The target was a DUF1811 domain-containing protein from Bacillales.

Target sequence: MRYSDMNEIELVKETERLRREAKRKVNEGKFHEVNVLEQKYYFAKSYLMNPEDIEPGTVYHVHGEAGIFKVNFVRGVMAWGYVNNQHPEVAFPIGRLYRPDWSDKGDCNE

Starting antibody Fv, with heavy (HC) and light (LC) chains each numbered sequentially: VH: EVQLQQSGPELVKPGASVKVSCKASGYNFTESRFYWVKQSHGKSLEWIGYIYLASGGTSYNQKFKGKATLTVDKSSSTAFMHLNSLTSEDSAVYYCARIVVFADIPEEYWGQGTSVTVSS VL: DIVLTQSPASLAVSLGQRATISCKASQSLKKKKKNYLNWYQQKPGQPPKLLIYAASTLQSAIPARFSGSGSGTDFTLNIHPVQEEDAATYYCQQYYQLPYTFGGGTKLEIK

Here is the predicted structure of the unmutated complex.
């Protein structure tokens, strides 16, 4: 079943399943498998989020990526933009985005 | 296995500076946040600040701004804390911690602590 | 700065009994449905160890005899049944806003 076809209850169960599996793989030291599970987790999570909470023009960190991502636009659950201001334009599920906590005006990890 | 190794104890005179290192080994998380905590003898913990490995972005407790400077070396996954103009009030154990979030699960890894003793 | 007040400052509990530790915040630590409070355990000569995050979520590999409850400004750590290895100092810590702050600590002794 595609995540886009799941209801909230089904998505919550899938995200919980993926988190349990990821934690087990961390404990086993299988970090390559953790990355795959995390990508699935954040993709499923994106369907539990409001896309309007992602602000175009804003800089984000991306779970599992080293670069800084500037959002150009959001379409569906995908944010499009540039990593480190470099081509090509790429897309990430919005569930993988988080703001840098560094700020002079109230860092909040939300 | 993920481990944090801090540099060894420092015994220094008032007015000196020290640089404490915190090297992460094992799995190299591309996203992580290092934070530093001070614990004076017999007292509670004080948060000093944090630094993101990815961006180098920092945030400091205002109490420690000007006293502590945080940097990171991405290539070696090592965080540094520089303490300047040391006084006896700076004598403490300093901990680094690495916060890694995966699948929205926070994992914390702590260093063993670095004792800094400032004596005349 | 958000002040966290822990009580009691110390307590002695018999093996197998319940230990209850309070943490009160000078302002609400709740945003939407999440409470931004951690509980740490620290034994002498060791770094702090995260037990509970988000007020009530048990950290991985932490025994179920540890539990957290509360919301807003009032939070509680419970240890039941207390075991000998639980002798330590316990700290609450908020990550609701900068600077992050710790409570004064509660020393648990096994009598």
């Amino acid at each position: 079943m595609r995540y886009s076809d799941m209801n909230e209850i089904e998505l919550v169960k899938e995200t919980e399943r993926l988190r349990r599996e990821a934690k087990r793989k961390v404990n086993e030291g299988k970090f390559h498998e953790v990355n795959v599970l995390e990508q699935k987790y954040y993709f499923a999570k994106s369907y539990l989020m409001n896309p309007e909470d992602i602000e175009p023009g804003t800089v984000y960190h991306v779970h599992g990526e080293a670069g800084i991502f500037k959002v150009n636009f959001v379409r569906g659950v995908m944010a499009w933009g540039y990593v480190n201001n470099q081509h090509p334009e790429v897309a990430f599920p919005i569930g993988r985005l988080y703001r840098p906590d560094w700020s002079d005006k109230g860092d909040c990890n939300e | 296995e993920v481990q944090l190794q801090q540099s060894g104890p420092e015994l220094v005179k008032p007015g000196a500076s020290v640089k404490v290192s915190c090297k992460a080994s094992g799995y190299n998380f591309t996203e992580s946040r290092f934070y530093w905590v001070k614990q004076s003898h017999g007292k509670s913990l004080e948060w000093i600040g944090y630094i993101y490995l990815a961006s180098g972005g920092t945030s400091y407790n205002q109490k420690f701004k000007g006293k502590a400077t945080l940097t990171v070396d991405k290539s070696s996954s090592t965080a540094f804390m520089h303490l300047n103009s040391l006084t006896s009030e700076d004598s403490a154990v300093y901990y680094c911690a690495r916060i890694v979030v995966f699948a929205d699960i926070p994992e914390e890894y702590w260093g063993q602590g670095t004792s800094v003793t400032v004596s005349s | 700065d958000i002040v966290l007040t822990q009580s009691p400052a110390s307590l002695a509990v018999s093996l197998g009994q319940r230990a209850t530790i309070s943490c009160k915040a000078s302002q609400s630590l709740k945003k939407k449905k999440k409470n931004y409070l951690n509980w740490y355990q620290q034994k002498p000569g060791q770094p702090p160890k995260l037990l509970i995050y988000a007020a009530s979520t048990l950290q991985s590999a932490i025994p179920a005899r540890f539990s957290g409850s509360g919301s807003g400004t009032d939070f509680t750590l419970n240890i039941h049944p207390v075991q000998e290895e639980d002798a330590a100092t316990y700290y609450c810590q908020q990550y609701y806003q900068l600077p992050y702050t710790f409570g004064g600590g509660t020393k648990l002794e096994i009598k």

Structures and outcomes were computed rather than measured, so every statement about binding is a prediction from a modeled interface.

The first design changed HC aspartate 104 to glycine, in CDR-H3, and predicted binding was far weaker. In the parent sequence, this aspartate formed a salt bridge with target Lys45 and both packed against and hydrogen-bonded to target Tyr41, while its backbone bonded to target Arg19 and Tyr42. The variant had no reliable pose. Glycine removed the charge and may also have loosened the loop.

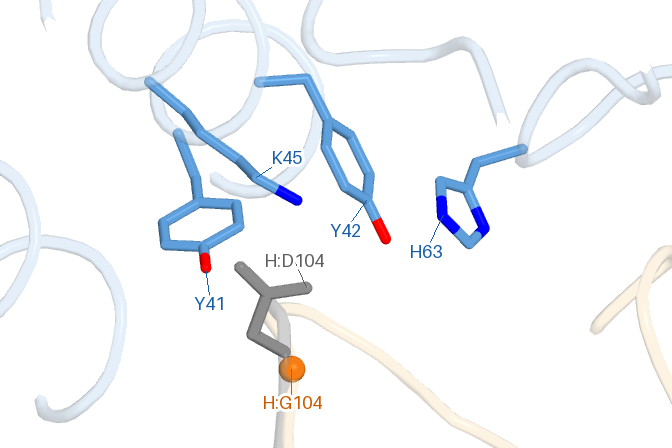
HC aspartate 104 to glycine, with the old side chain gray, the new one orange, and target Tyr41, Tyr42, Lys45 and His63 blue. Throughout, dashed lines are the polar contacts of just the one model drawn; the description keeps to bonds found in a majority of the models.

Next came HC serine 55 to phenylalanine, in CDR-H2, with HC aspartate 104 to asparagine. The result was a much poorer predicted binder, with no dependable placement on the target. HC Ser55 had made no lasting contact. Asparagine resembles aspartate in shape but cannot form a salt bridge with target Lys45, which suggested that charge mattered, although the added phenylalanine could also have interfered.

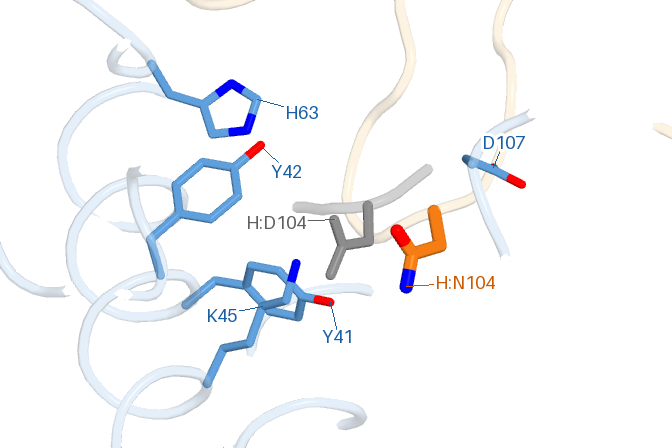
HC aspartate 104 to asparagine, shown with target Tyr41, Tyr42, Lys45 and His63.

Pairing HC phenylalanine 102 to leucine with HC aspartate 104 to proline made predicted binding far weaker. The HC Phe102 ring had rested on target Ala22, Lys23, Val26 and Glu38, a helical surface that leucine might cover less fully. Proline lacks both the acidic group and a backbone NH, and it restricts loop shape. No trustworthy pose emerged, and the effects of the two swaps could not be separated.

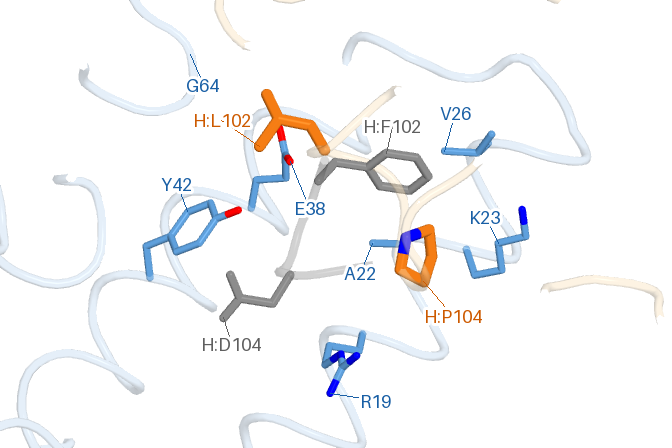
HC phenylalanine 102 to leucine and aspartate 104 to proline, laid onto the parent's pose beside target Arg19, Ala22, Lys23, Val26, Glu38 and Tyr42.

With HC aspartate 104 to arginine alone, the design was a far poorer predicted binder and had no well-defined pose. The swap put a positive charge where a negative one had paired with target Lys45. With target Arg19 also nearby, attraction probably gave way to repulsion.

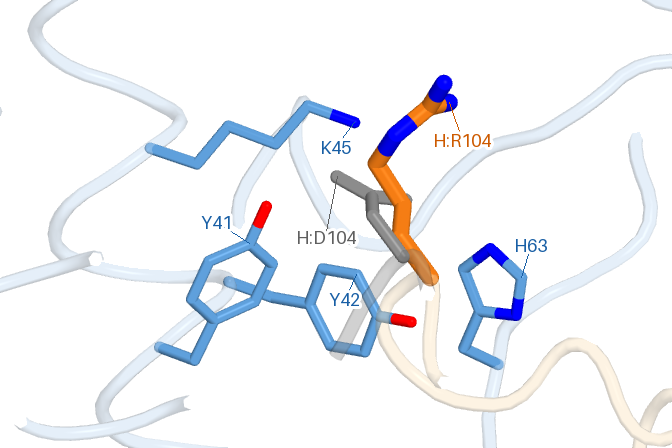
HC aspartate 104 to arginine, laid onto the parent's pose near target Tyr41, Tyr42 and Lys45.

HC aspartate 104 to isoleucine gave much weaker predicted binding, and the modeled complex was unreliable. Isoleucine could in principle pack against target Tyr41, but it has no polar group for that tyrosine's hydroxyl or for target Lys45. Hydrophobic bulk apparently could not replace those interactions.

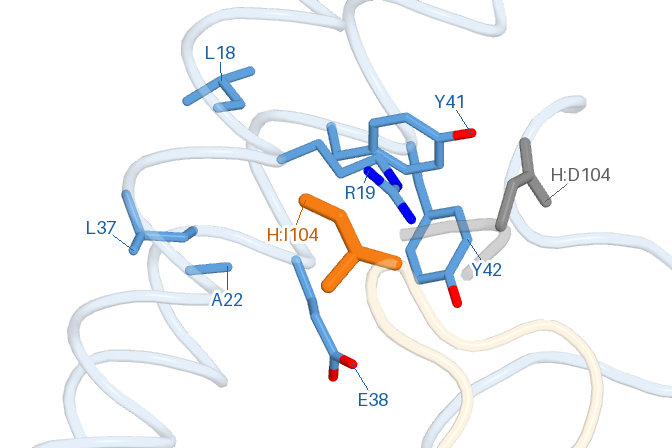
HC aspartate 104 to isoleucine, shown with target Leu18, Arg19, Leu37, Glu38, Tyr41 and Tyr42.

When the swap was HC aspartate 104 to tyrosine, predicted binding was again far weaker, without a credible pose. Tyrosine can hydrogen-bond, but it is neutral and much larger than aspartate. Like the other replacements, it could not supply a negative charge to target Lys45.

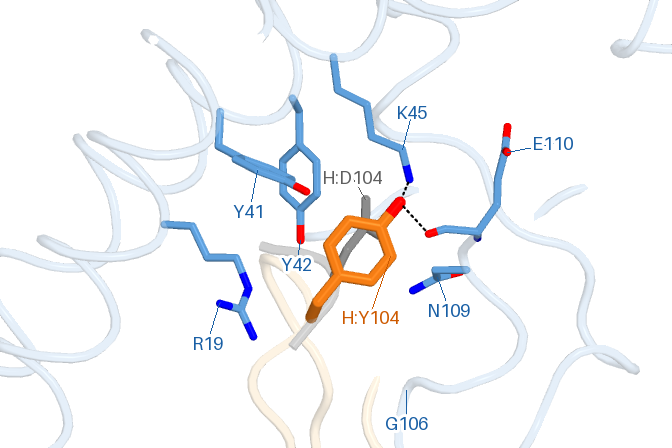
HC aspartate 104 to tyrosine, shown with target Arg19, Tyr41, Tyr42 and Lys45.

The following design combined HC serine 59 to isoleucine, HC aspartate 104 to leucine and LC lysine 32 to arginine. It was a much poorer predicted binder, and its position on the target was uncertain. HC Ser59, in CDR-H2, had no regular partner. LC Lys32, in CDR-L1, had formed a salt bridge with target Glu110, which arginine could in principle preserve. Given the earlier single swaps, losing the aspartate was the likeliest cause. The starting antibody remained the parent sequence.

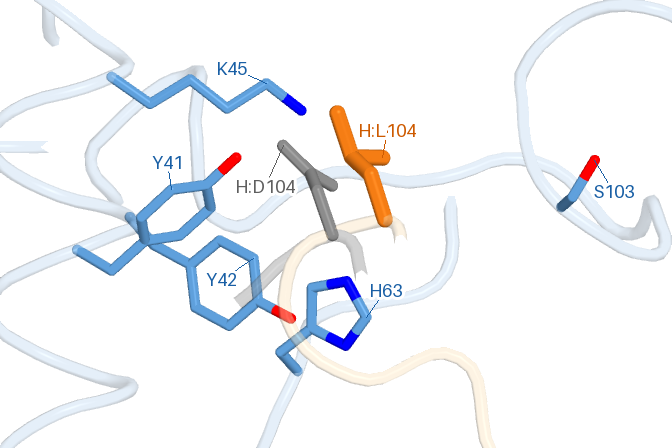
HC aspartate 104 to leucine, shown with target Tyr41, Tyr42 and Lys45.

HC phenylalanine 102 to tyrosine, together with LC tyrosine 96 to leucine, produced a better predicted binder. The new HC ring kept the packing on target Ala22, Lys23 and Val26 and reached target Val34 instead of Glu38, as the overall pose shifted. An aromatic ring suits these small hydrophobic residues and the hydrocarbon stem of lysine. LC position 96, in CDR-L3, had no persistent contact before or after, so the contacts did not clearly explain the gain. Both swaps were carried forward.

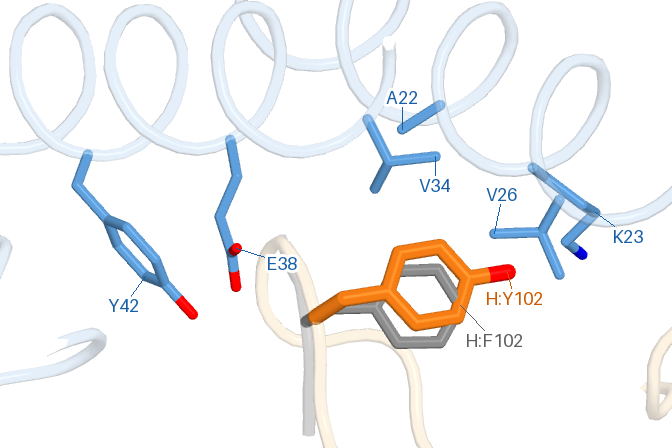
HC phenylalanine 102 to tyrosine, shown with target Ala22, Lys23, Val26, Val34 and Glu38.

On this new parent sequence, HC threonine 30 to methionine and HC aspartate 104 to tyrosine left predicted binding far weaker, with no convincing pose. HC Thr30, in CDR-H1, had only grazed target Gly64, whereas the aspartate still held target Arg19, Tyr41, Tyr42 and Lys45. Since tyrosine at HC 104 had already caused a large predicted loss alone, it probably did so here too.

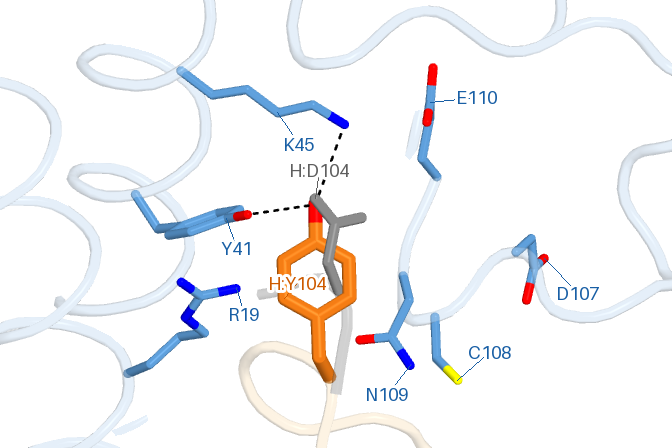
HC aspartate 104 to tyrosine, shown with target Arg19, Tyr41, Lys45 and Asp107.

LC tyrosine 36 to phenylalanine and LC leucine 98 to arginine left predicted binding essentially unchanged. LC position 36, in CDR-L1, traded a glancing contact with target Asn109 for one with target Asp107. LC Leu98, in CDR-L3, had lacked a stable partner, and the arginine only brushed target Asp101. An opposite charge nearby seemed to offer little without a salt bridge. Neither swap was kept.

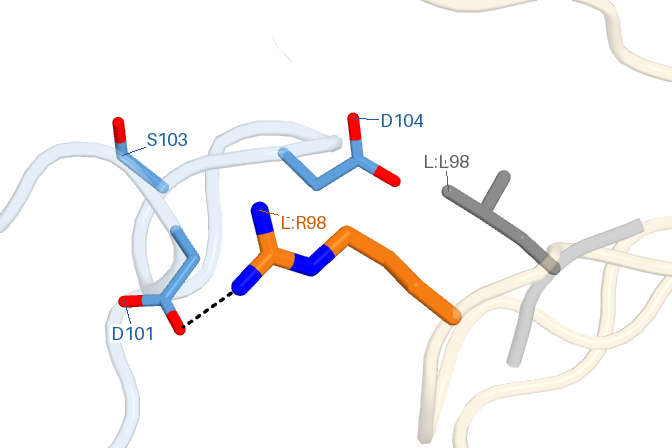
LC leucine 98 to arginine, shown with target Asp101, Ser103 and Asp104.

After the single swap of LC tyrosine 100 to tryptophan, in CDR-L3, predicted binding was stronger. The tyrosine had made no consistent contact, but tryptophan packed against target Ser103 and Lys105 and hydrogen-bonded to the backbone of that serine. Its indole offers both a broad face and an NH donor, a useful combination against an exposed loop.

Hydrogen bonds also appeared from HC Arg33 to the target Asp104 backbone, from HC Tyr35 to target Lys105, and from HC Tyr50 to the target Trp102 backbone. The larger ring may have helped settle this loop between the two antibody chains. The design became the parent sequence.

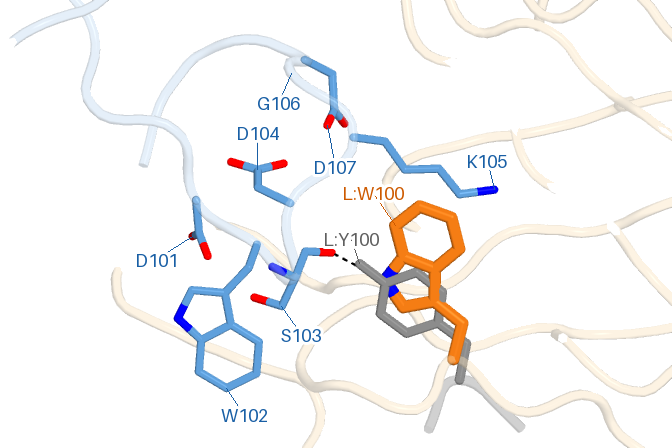
LC tyrosine 100 to tryptophan, shown with target Trp102, Ser103, Asp104 and Lys105.

Then came HC phenylalanine 29 to glycine, HC threonine 30 to isoleucine and LC leucine 98 to methionine, giving a far poorer predicted binder with no secure pose. In the parent sequence, HC Phe29 packed on target Phe31, HC Thr30 on target Gly64, and LC Leu98 on target Trp102 and Ser103. Glycine removed an aromatic contact and may have destabilized CDR-H1, but any of the swaps could have contributed.

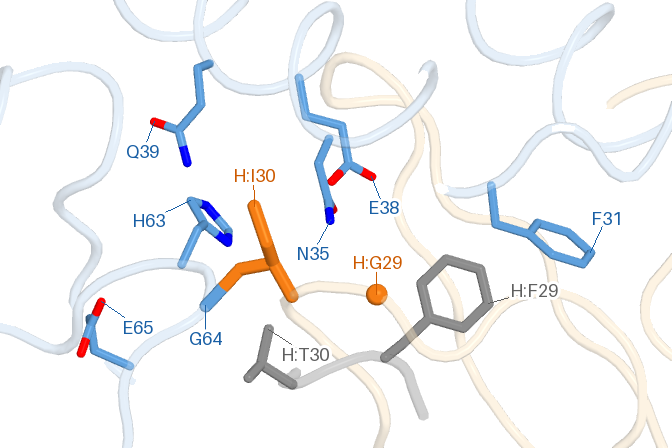
HC phenylalanine 29 to glycine and threonine 30 to isoleucine, shown with target Phe31, His63, Gly64 and Glu65.

A design with HC glutamate 31 to serine, HC arginine 33 to alanine and LC tyrosine 95 to phenylalanine was a better predicted binder. HC Glu31, in CDR-H1, had packed on and hydrogen-bonded to target His63 and Tyr98, but it lay close to the like charge of target Glu38. Serine kept the bond to the histidine and the packing on the tyrosine without that charge. HC Ala33 gave up arginine's bond to the target Asp104 backbone and packed on target Trp102, as HC Ile99 and Val101 now did too. The smaller side chain may have made room for the target's ring.

In CDR-L3, LC Phe95 lost the tyrosine's contacts with target Asp107, including a hydrogen bond, and packed on target Asp104 and Lys105. Elsewhere, HC Glu107 gained a salt bridge with target Lys23. The backbone bonds from LC Leu58 to target Lys23 and from LC Leu96 to target Ser103 disappeared, as did the packing of LC Leu98 on target Trp102. No single swap could be credited, and all three entered the parent sequence.

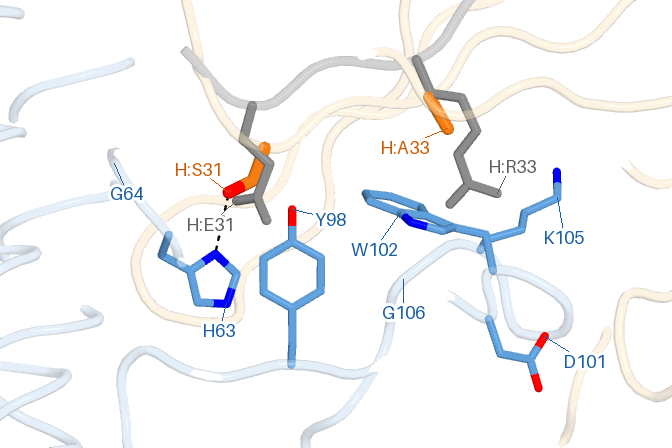
HC glutamate 31 to serine and arginine 33 to alanine, shown with target His63, Tyr98, Trp102 and Lys105.

HC threonine 30 to isoleucine, HC tyrosine 52 to arginine and HC isoleucine 99 to threonine together weakened predicted binding and shifted the pose. HC Ile30 packed on target Gly64 and Glu65 but lacked threonine's hydrogen bond to the glycine backbone. In CDR-H2, HC Tyr52 had packed on target His61 and Trp102, whereas arginine merely skimmed target His61, Asp107 and Cys108. HC Thr99, in CDR-H3, kept target Lys105 but lost target Trp102. HC Ala33 also lost that tryptophan, and HC Ser31 lost target His63 and Tyr98. Dismantling the hydrophobic cradle around target Trp102 was a plausible cause, and the swaps were dropped.

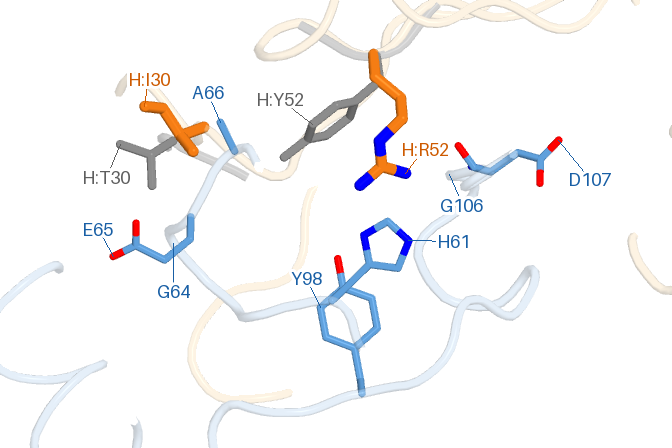
HC threonine 30 to isoleucine and tyrosine 52 to arginine, with the old binder laid onto the new pose near target His61, Gly64, Glu65 and Asp107.

The best design overall carried Ser31, Ala33 and Tyr102 in the HC and Phe95, Leu96 and Trp100 in the LC. It had a confidently modeled interface and was a far better predicted binder than the starting antibody.

Final sequence: VH: EVQLQQSGPELVKPGASVKVSCKASGYNFTSSAFYWVKQSHGKSLEWIGYIYLASGGTSYNQKFKGKATLTVDKSSSTAFMHLNSLTSEDSAVYYCARIVVYADIPEEYWGQGTSVTVSS VL: DIVLTQSPASLAVSLGQRATISCKASQSLKKKKKNYLNWYQQKPGQPPKLLIYAASTLQSAIPARFSGSGSGTDFTLNIHPVQEEDAATYYCQQFLQLPWTFGGGTKLEIK

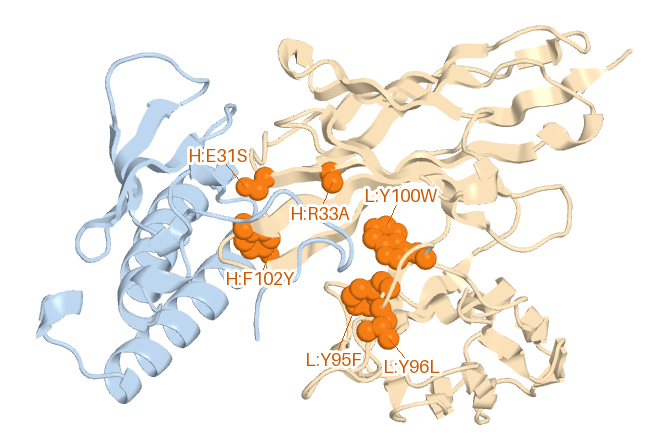
The final complex, with the target pale blue, the binder pale orange, and side chains that differ from the start as orange spheres.

Against the target's helices, the predictions favored aspartate at HC 104, paired with target Lys45 and Tyr41, while the CDR-H3 backbone bonded to target Arg19, Glu38 and Tyr42. Every design that replaced this aspartate was a far poorer predicted binder. They also favored an aromatic ring at HC 102 over target Ala22, Lys23 and Val26, and the best design kept HC Phe29 against target Phe31.

Against the target's loops, the clearest predicted gain came from tryptophan at LC 100, meeting target Ser103 and Lys105. With less certainty, because these positions changed in groups, the predictions favored small polar residues at HC 30 and 31 beside target Gly64 and His63, and a pocket for target Trp102 lined by HC Ala33, Tyr52 and Ile99. They argued against placing an acid near target Glu38 or making that pocket more polar, and above all against giving up the negative charge facing target Lys45.